Biochemist: The target is the MTTase N-terminal domain of tRNA-2-methylthio-N(6)-dimethylallyladenosine synthase from Finegoldia magna: PTYSIITHGCQMNEHDSEKIKTLLENMGFEKSDEKLDADFIIFNTCLVRENAEMKVYGQLGALKNLKRENPDMLIAVCGCMMQTGPARDIIREKYPQVDIVFGVNNINSLPYLIDRHLS

The starting binder is an antibody Fv: VH: QVQLVQSGAEVKKPGASVKVSCKAFGYTFTDHPIHWVRQAPGQGLEWVGWINPKYGIRNYAQKFQGRVTMTRDTSISTAYMELSRLRSDDTAVYYCARGHLTEGGSLILDYWGQGTMVTVSS VL: DIQMTQSPSSVSASVGDRVTIACRASQSISSYLNWYQQRPGKAPQLLIYAASILQSGVPSRFSGSGSGTDFTLTINSLQPEDFATYYCQQSIGYPFTFGGGTKLEIK

Computed backbone of the complex, before any changes:
Amino acid sequence: PTYSIITHGCQMNEHDSEKIKTLLENMGFEKSDEKLDADFIIFNTCLVRENAEMKVYGQLGALKNLKRENPDMLIAVCGCMMQTGPARDIIREKYPQVDIVFGVNNINSLPYLIDRHLS
Amino acid sequence: QVQLVQSGAEVKKPGASVKVSCKAFGYTFTDHPIHWVRQAPGQGLEWVGWINPKYGIRNYAQKFQGRVTMTRDTSISTAYMELSRLRSDDTAVYYCARGHLTEGGSLILDYWGQGTMVTVSS
Amino acid sequence: DIQMTQSPSSVSASVGDRVTIACRASQSISSYLNWYQQRPGKAPQLLIYAASILQSGVPSRFSGSGSGTDFTLTINSLQPEDFATYYCQQSIGYPFTFGGGTKLEIK
């Protein structure tokens, strides 16, 4: 299976994206050559900037159709704003195509979260 | 009737590898992860890791990272655990167990194989 | 890693007795706590999940309670088939970790 990590908004997200990459590759995922054509797509975003927020929401909207064509596709959103309830509630309510939401403090829980979702 | 049937006992020398199989019956093999748990003689239970049979993705306890490999063959509904560079303290019964997420959100190990004794001695 | 501590390590009891077994987690695990029974020479079997919910087919003499860090398994009116080793296991995160076990022996 393949993965793609899409990092938006904050340059400080680079370290977190490298941790996620290492975890996924240890699990047996391979990096995809295509940004939005992977079995597991992870958005690592800081939604404090309005233009980054709109870009992420636009991409999540587009993935709704792609996931309908490929129902086994997994979509995750993480970043500093995913630690709180309001941002998580917005994603859950408006973007049901998103399977996993996690905060930067929970990156090491990703294998557990994947298992829970796939179960 | 869900059932997990494991391969037979193994005797190995230090430094060798062992591959234990776990064949699933009575459910759709790709719908549930397989966990591996071991038990040294007279000791408690220790989680080794899991594999998702649909995707072939896996996660191992840190203690086993680099020595364990979990694979599966979906055409015969069978999961495998291979442990390399065996040491005497790897002597244990190795269990496979089916993972399940309950309606209330609890992860459980609801069905277990009969266990495979692996003995490592010189 | 979340450490699970069981007490006592063994207990002797007679048929008909009431027995309690304690399990403590090193940090809060909410109610994500499973109990397993292991009869001699057999694989573990799930008894209780979510701290207090009996698995299908488990007799009502078994019960579980607790949340957070402190949990209890209770067996009311022991039967001969209940003499086994009991393990708690947290299911809130990986690695899954088990208590050291409590061996229940006939007095």
């Amino acid at each position: 299976p393949t993965y793609s990590i899409i990092t938006h908004g904050c340059q400080m997200n680079e370290h977190d994206s490298e941790k996620i990459k290492t975890l996924l590759e240890n699990m047996g995922f391979e990096k995809s050559d295509e940004k939005l054509d992977a079995d597991f797509i992870i958005f690592n975003t800081c939604l404090v900037r309005e233009n980054a927020e709109m870009k992420v929401y636009g991409q999540l909207g587009a993935l709704k159709n792609l996931k309908r064509e490929n129902p086994d596709m997994l979509i995750a959103v993480c970043g500093c704003m995913m630690q709180t309830g309001p941002a998580r509630d917005i994603i859950r309510e408006k973007y049901p195509q998103v399977d996993i939401v996690f905060g930067v403090n929970n990156i090491n829980s990703l294998p557990y979260l994947i298992d829970r979702h796939l179960s | 009737q869900v059932q997990l049937v494991q391969s037979g006992a193994e005797v190995k020398k230090p430094g060798a590898s062992v591959k234990v199989s776990c064949k699933a019956f009575g459910y759709t093999f790709t719908d549930h992860p397989i966990h591996w748990v071991r038990q040294a003689p007279g000791q408690g239970l220790e989680w080794v890791g899991w594999i998702n049979p649909k995707y072939g993705i896996r996660n191992y306890a840190q203690k086993f990272q680099g020595r364990v490999t979990m694979t599966r063959d979906t055409s015969i509904s069978t999961a495998y655990m291979e442990l390399s560079r065996l040491r005497s303290d790897d002597t244990a019964v190795y269990y496979c167990a089916r993972g399940h997420l309950t309606e209330g959100g609890s992860l459980i190990l609801d069905y277990w194989g009969q266990g495979t004794m692996v003995t490592v001695s010189s | 890693d979340i450490q699970m501590t069981q007490s006592p390590s063994s207990v002797s009891a007679s048929v008909g007795d009431r027995v309690t077994i304690a399990c403590r987690a090193s940090q809060s695990i909410s109610s994500y706590l499973n109990w397993y029974q292991q009869r001699p020479g057999k694989a573990p079997q799930l008894l209780i999940y979510a701290a207090s919910i009996l698995q299908s087919g488990v007799p009502s003499r078994f019960s579980g309670s607790g949340s957070g860090t402190d949990f209890t398994l209770t067996i009311n009116s022991l039967q001969p088939e209940d003499f086994a080793t009991y393990y708690c296991q947290q299911s809130i995160g990986y690695p899954f970790t088990f208590g050291g076990g409590t061996k229940l022996e006939i007095k």

How does it sit?

Structural biologist: All structures and binding outcomes here are computed predictions, with no experiment behind them. Antibody residues carry HC or LC for heavy or light chain, numbered sequentially along each; unprefixed residues are the target's.

In CDR-H2, HC Trp50, HC Ile57 and HC Arg58 gather around Met27, while HC Lys54 forms a salt bridge with Asp72. CDR-H3 and CDR-L3 meet the helix bearing Pro111, Tyr112, Asp115 and Arg116. This is our incumbent, the best design so far, and each new design is built on and compared with the incumbent of the moment.

Biochemist: What does LC p.Gly93Thr do?

Structural biologist: Predicted binding is about the same, so the incumbent stays. This CDR-L3 glycine grazes Tyr112, and threonine grazes Ser109 as well, while neighbouring LC Ile92 loses its backbone hydrogen bond to Tyr112.

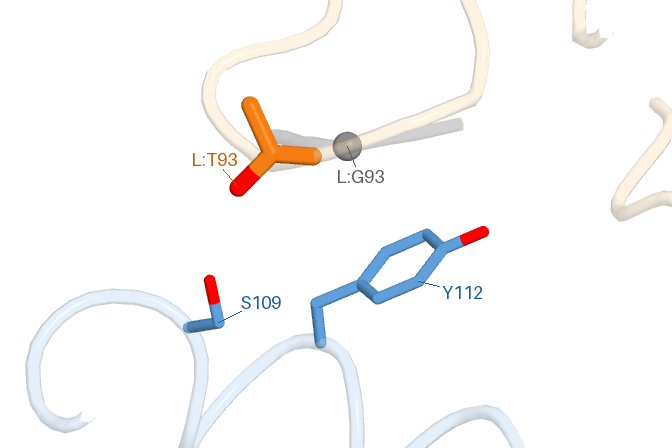
LC p.Gly93Thr, with the old residue in gray, the new in orange, and target Ser109 and Tyr112 in blue. Dashes in these pictures mark polar contacts in a single prediction; a bond that most other predictions lack is treated as absent in the text.

Biochemist: And HC p.Ile57Asp?

Structural biologist: A large predicted loss. Isoleucine rests against Met27 and Phe29, whereas with aspartate the antibody cannot be placed reliably. That hydrophobic patch probably offers a carboxylate nothing in return for shedding its water.

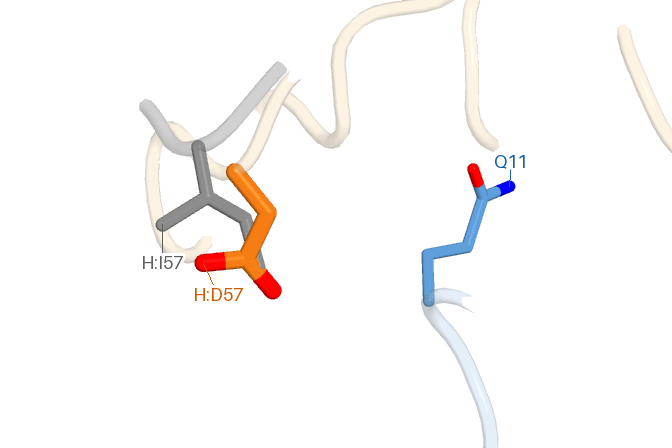
HC p.Ile57Asp with target Gln11, the old binder overlaid on the new pose.

Biochemist: What about HC p.Ile57Phe + HC p.Arg58Gln + LC p.Tyr94Gly?

Structural biologist: They are predicted to impair binding severely, leaving no dependable pose. Besides the isoleucine, this replaces HC Arg58, which lies against Met27 and hydrogen-bonds to it backbone to backbone, and LC Tyr94, which covers Pro111, Tyr112 and Asp115 and hydrogen-bonds to that aspartate. Glycine cannot supply the tyrosine's contacts, but the three effects are inseparable.

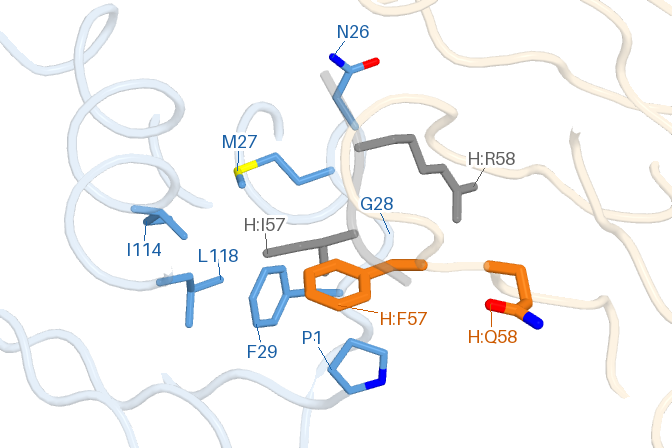
HC p.Ile57Phe + HC p.Arg58Gln among target residues including Met27, Gly28 and Phe29.

Biochemist: How does LC p.Gly93Ala fare?

Structural biologist: It is predicted to diminish binding. Alanine brushes Tyr112 just as glycine does, and HC Lys54 gains packing against Asp72, so the contacts don't explain the loss.

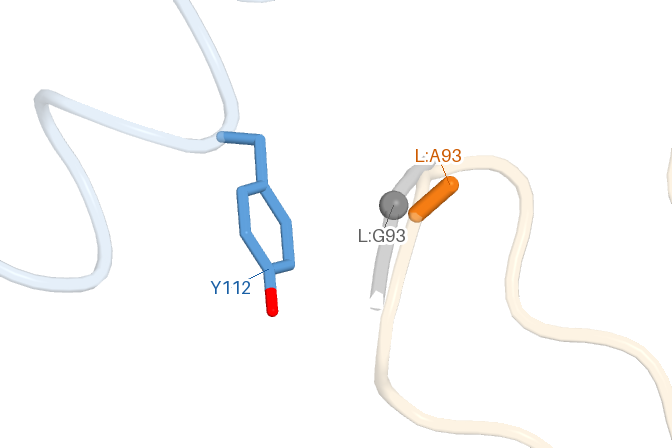
LC p.Gly93Ala beside target Tyr112.

Biochemist: What happens with HC p.Tyr55Arg?

Structural biologist: The predicted loss is large. This CDR-H2 tyrosine leans on Asp72 and Leu118, and the arginine design has no trustworthy placement. Although arginine could in principle pair with aspartate, the ring's broad packing surface may matter more.

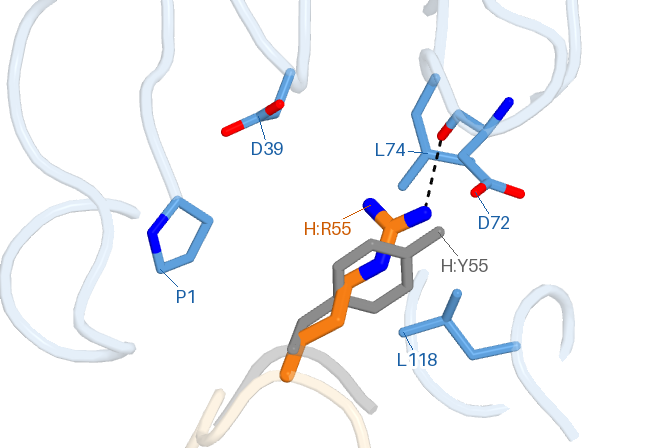
HC p.Tyr55Arg with target residues including Asp72, Leu74 and Leu118.

Biochemist: And HC p.Ile57Phe + HC p.Arg58Trp + LC p.Tyr94Trp?

Structural biologist: This design is predicted to diminish binding sharply. The original residues cover both the Met27 patch and the Tyr112 helix; the new arrangement is too uncertain to read. Three bulkier side chains may crowd the interface, though none can be blamed individually.

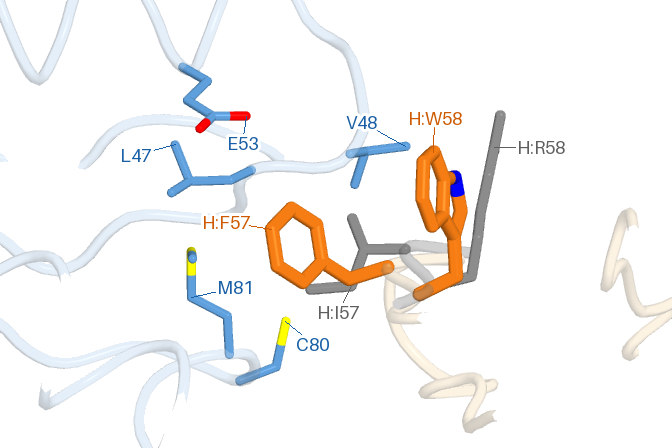
HC p.Ile57Phe + HC p.Arg58Trp with target Leu47, Val48 and Met81, the old binder overlaid on the new pose.

Biochemist: What of HC p.Leu107Ile, in CDR-H3?

Structural biologist: Essentially no predicted change, and it is not adopted. Either isomer sits against Tyr112 and Arg116. Elsewhere, HC Ile57 picks up Pro1, while the LC Ile92 backbone loses its bond to Tyr112.

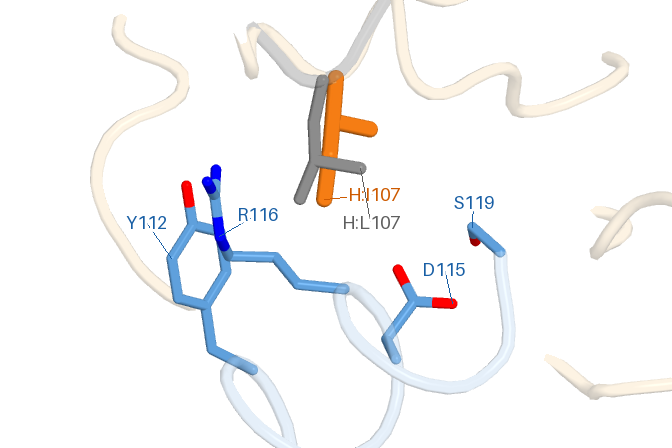
HC p.Leu107Ile with target Tyr112, Asp115, Arg116 and Ser119.

Biochemist: And LC p.Ser91Ala?

Structural biologist: Predicted binding stays level, so the starting design remains the incumbent. This position hydrogen-bonds to Tyr112 through its backbone, which alanine preserves. HC Trp50 gains a hydrogen bond to Asp115 and HC Ile57 reaches Pro1, but the LC Ile92 bond disappears again.

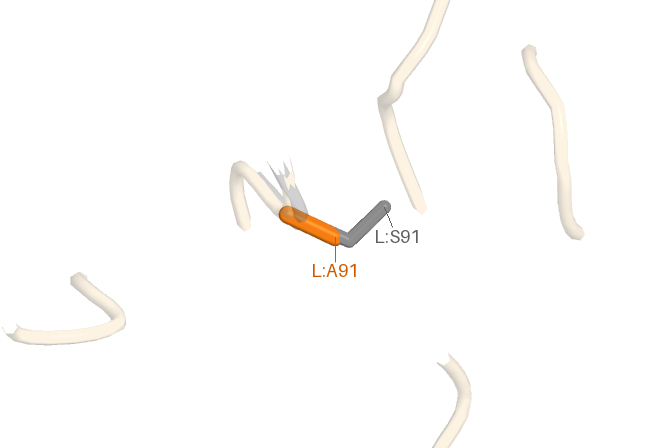
LC p.Ser91Ala, with no target residue near enough to draw.

Biochemist: What does HC p.His32Asp do?

Structural biologist: It gives a slight predicted gain and becomes the incumbent. Neither residue at this CDR-H1 position keeps steady contact with the target. The only added contact is HC Ile57 against Pro1, so any benefit is presumably indirect, perhaps through loop shape or charge.

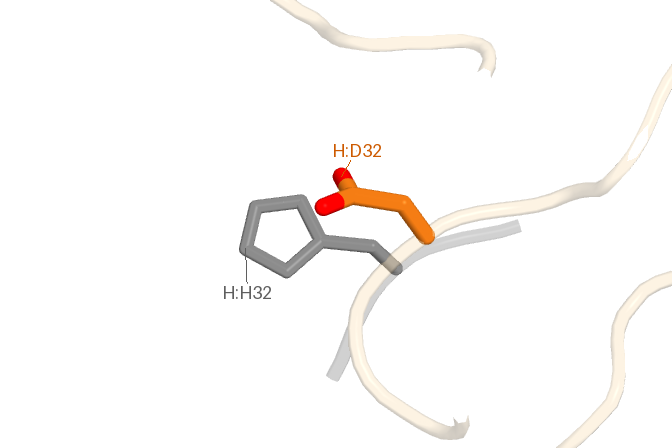
HC p.His32Asp, with no target residue within drawing range.

Biochemist: How about HC p.Pro33Ser + HC p.Gly105Asp + LC p.Ile92Ala?

Structural biologist: The prediction is roughly a tie, and the incumbent stands. HC Pro33 only skims Asp115 and Ser119, whereas serine hydrogen-bonds to Asp115, joined by HC His35. HC Tyr55 adds packing against Pro1 and a bond to the Asp72 backbone, and HC Asp105 keeps glycine's backbone bond to Arg116. However, LC Ala92 lacks isoleucine's backbone bond and merely brushes Tyr112, and HC Leu107 comes off Arg116. These changes may cancel.

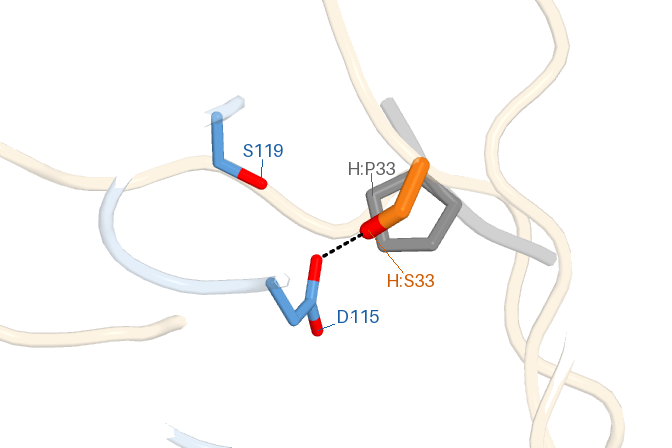
HC p.Pro33Ser with target Asp115 and Ser119.

Biochemist: And HC p.Pro33Tyr + LC p.Tyr32Arg + LC p.Tyr94Leu?

Structural biologist: A heavy predicted loss, with no credible docking. HC Pro33 touches the target only lightly, as does LC Tyr32 at Arg116, while LC Tyr94 is closely engaged. Leucine cannot reproduce that tyrosine's hydrogen bond to Asp115, which is one possible cause among several.

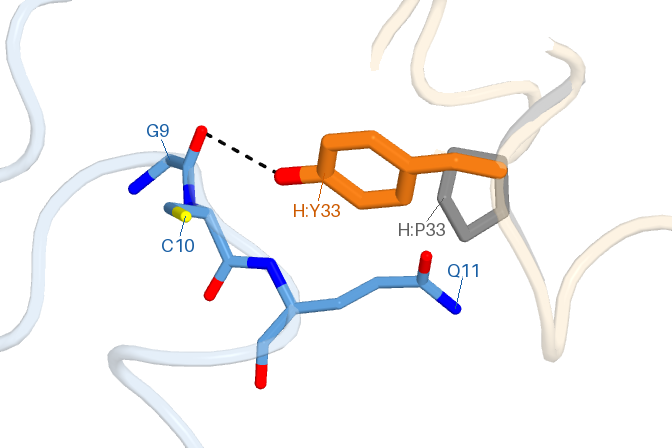
HC p.Pro33Tyr with target Gly9, Cys10 and Gln11, the old binder overlaid on the new pose.

Biochemist: What does HC p.Leu107Ile do now that HC Asp32 is present?

Structural biologist: Here it is predicted to improve binding slightly, and it joins the incumbent. Leucine contacts Tyr112 and Arg116, while isoleucine retains only Tyr112, so the contacts don't account for the gain. A small effect like this may depend on the surrounding sequence.

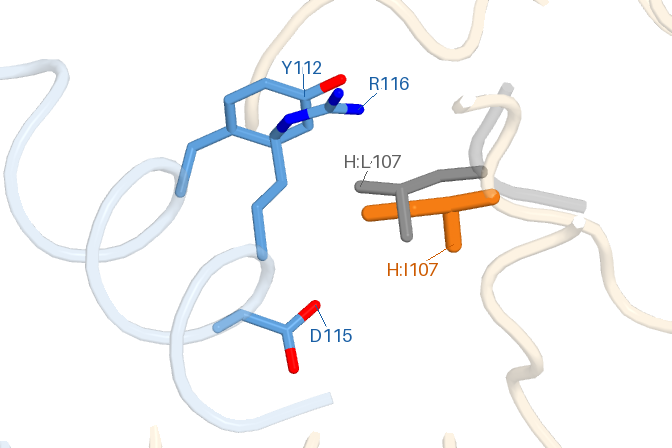
HC p.Leu107Ile beside target Tyr112, Asp115 and Arg116.

Biochemist: What about HC p.Leu101Ser + LC p.Ser91Trp + LC p.Tyr94Lys?

Structural biologist: Together they are predicted to impair binding greatly, and no reliable complex emerges. Serine shortens the CDR-H3 side chain lying on Arg116 and Ser119, tryptophan adds bulk where the backbone bonds to Tyr112, and lysine removes the ring spanning the helix. Any could contribute. Every design replacing LC Tyr94 fares badly, but always alongside other mutations.

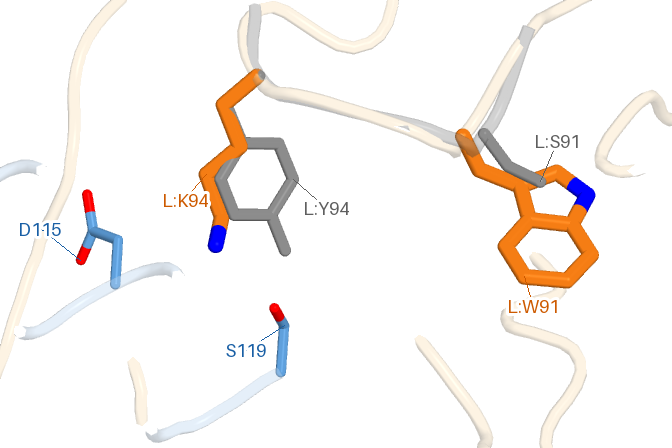
LC p.Tyr94Lys + LC p.Ser91Trp with target Asp115 and Ser119, the old binder overlaid on the new pose.

Biochemist: And HC p.Gly99Leu?

Structural biologist: That brings a large predicted loss. The glycine has no persistent target contact, yet with leucine the pose becomes uncertain. In this incumbent, CDR-H3 may be unable to house the larger side chain without rearranging.

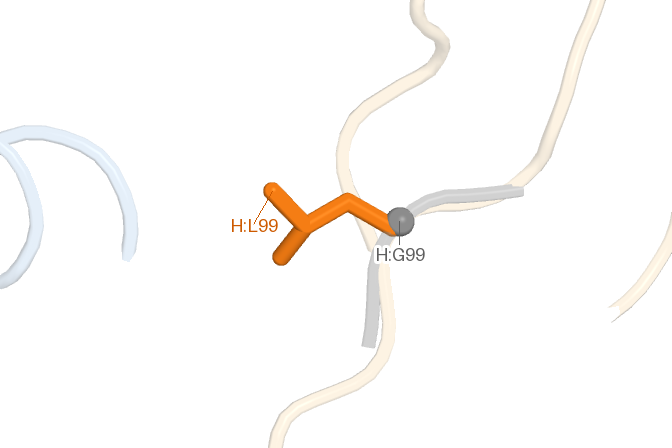
HC p.Gly99Leu, the old binder overlaid on the new pose, with no target residue close enough to show.

Biochemist: What does HC p.Pro33Ser do alone?

Structural biologist: It is predicted to diminish binding slightly. Proline's light contacts with Asp115 and Ser119 shrink to a light contact with Asp115, although HC Ile57 gains Leu118. The hydrogen bond that serine makes in the earlier combination is absent, so supplying a hydroxyl is apparently not sufficient.

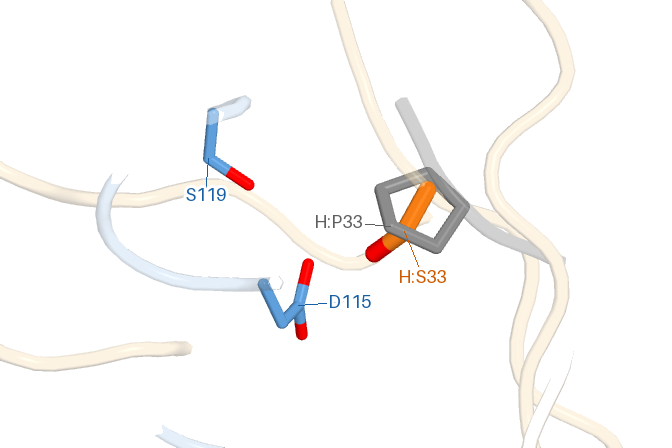
HC p.Pro33Ser near target Asp115 and Ser119.

Biochemist: How does HC p.Asn59Trp fare?

Structural biologist: The result is a predicted loss. Asparagine sits against Pro111, and tryptophan extends to Leu23 and Met27 too. HC Arg58 adds a hydrogen bond to the Met27 backbone and LC Phe96 meets Tyr112, while HC Ile57 leaves Pro1. The broader contact doesn't explain the outcome; perhaps the large ring strains the fit.

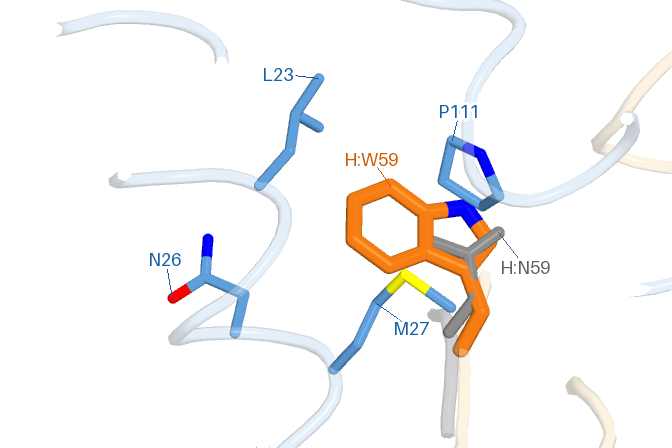
HC p.Asn59Trp with target Leu23, Asn26, Met27 and Pro111.

Biochemist: And HC p.Arg58Tyr + HC p.Ile107Leu + LC p.Ser91Ala?

Structural biologist: This set is predicted to impair binding. HC Tyr58 keeps arginine's packing and backbone bond with Met27 and adds Gly28. HC Leu107 regains Arg116, LC Ala91 keeps the backbone bond to Tyr112, and HC Tyr55 bonds to the Asp72 backbone. Nothing in those contacts reveals the cost.

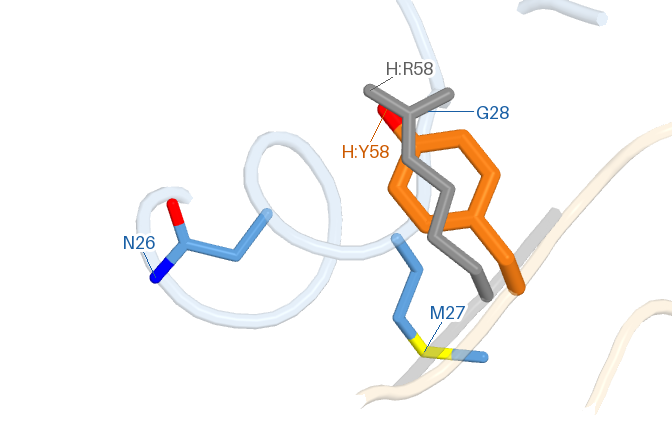
HC p.Arg58Tyr with target Asn26, Met27 and Gly28.

Biochemist: What about HC p.Pro33Ser + HC p.Arg58Tyr + HC p.Gly99Leu?

Structural biologist: They are predicted to boost binding, and all three enter the incumbent. Where proline only skims the target, HC Ser33 hydrogen-bonds to Asp115, as does HC His35, giving the carboxylate suitable polar partners. HC Tyr58 preserves the Met27 contacts and adds Gly28, while HC Leu99, unlike glycine, just reaches Asp115 and Ser119. HC Tyr55 also bonds to the Asp72 backbone.

Separately, the serine is a slight predicted loss and the leucine a large one, so the effects are not additive. Perhaps replacing proline makes room for leucine, which in turn helps position serine, but no design tests that pair alone or isolates the tyrosine.

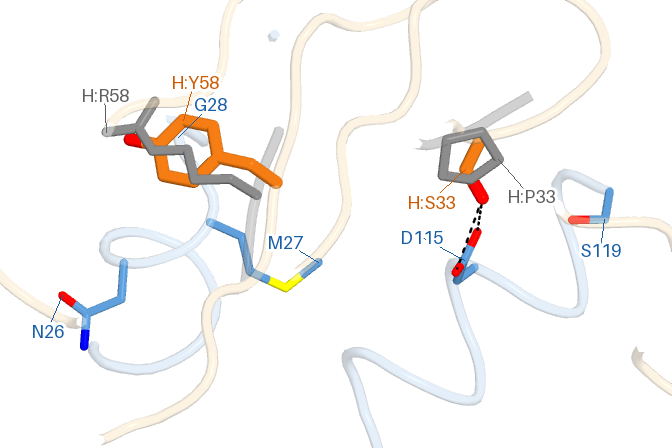
HC p.Arg58Tyr + HC p.Pro33Ser with target residues including Met27, Gly28 and Asp115.

Biochemist: And LC p.Gly93Leu?

Structural biologist: A predicted loss, so glycine stays. Both residues make only glancing contact with Tyr112, leaving the cause unclear. Since threonine is tolerated earlier and the smaller alanine is not, size alone is no explanation.

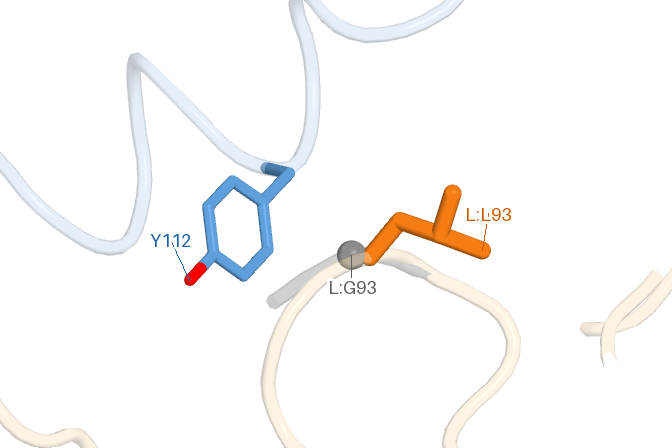
LC p.Gly93Leu beside target Tyr112.

Biochemist: Which design is best overall?

Structural biologist: The one carrying HC p.His32Asp + HC p.Pro33Ser + HC p.Arg58Tyr + HC p.Gly99Leu + HC p.Leu107Ile, with its light chain unchanged. It has a confidently modelled interface and a large predicted gain over the start: VH: QVQLVQSGAEVKKPGASVKVSCKAFGYTFTDDSIHWVRQAPGQGLEWVGWINPKYGIYNYAQKFQGRVTMTRDTSISTAYMELSRLRSDDTAVYYCARLHLTEGGSIILDYWGQGTMVTVSS VL: DIQMTQSPSSVSASVGDRVTIACRASQSISSYLNWYQQRPGKAPQLLIYAASILQSGVPSRFSGSGSGTDFTLTINSLQPEDFATYYCQQSIGYPFTFGGGTKLEIK

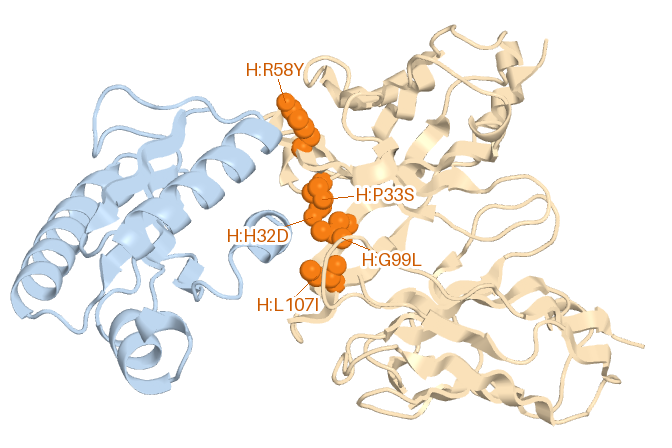
The whole final complex, with the target pale blue, the binder pale orange, and side chains that differ from the start as orange spheres.

Biochemist: So what does this target want from a binder?

Structural biologist: Around Met27 and Phe29, the predictions favor hydrophobic cover from HC Trp50 and HC Ile57, with HC Tyr58 pairing its backbone with that of Met27. Nearby, they favor a positive HC Lys54 opposite Asp72 and an aromatic HC Tyr55 against Leu118.

Along the helix, the preferred design offers Asp115 hydrogen bonds from HC Ser33, HC His35 and LC Tyr94, whose ring also covers Pro111 and Tyr112. Aliphatic HC Leu101 and HC Ile107 lie against Arg116, with the isoleucine also on Tyr112, while the backbones of HC Gly105 and LC Ser91 bond to Arg116 and Tyr112 respectively. Away from direct contact, HC Asp32 is slightly favored.

The predictions argue against aspartate at HC 57, arginine at HC 55, tryptophan at HC 59, and alanine or leucine at LC 93. Replacing LC Tyr94 looks risky, though that evidence comes only from combinations. HC Ser33 and HC Leu99 are favored as a set with HC Tyr58, and neither is favored alone.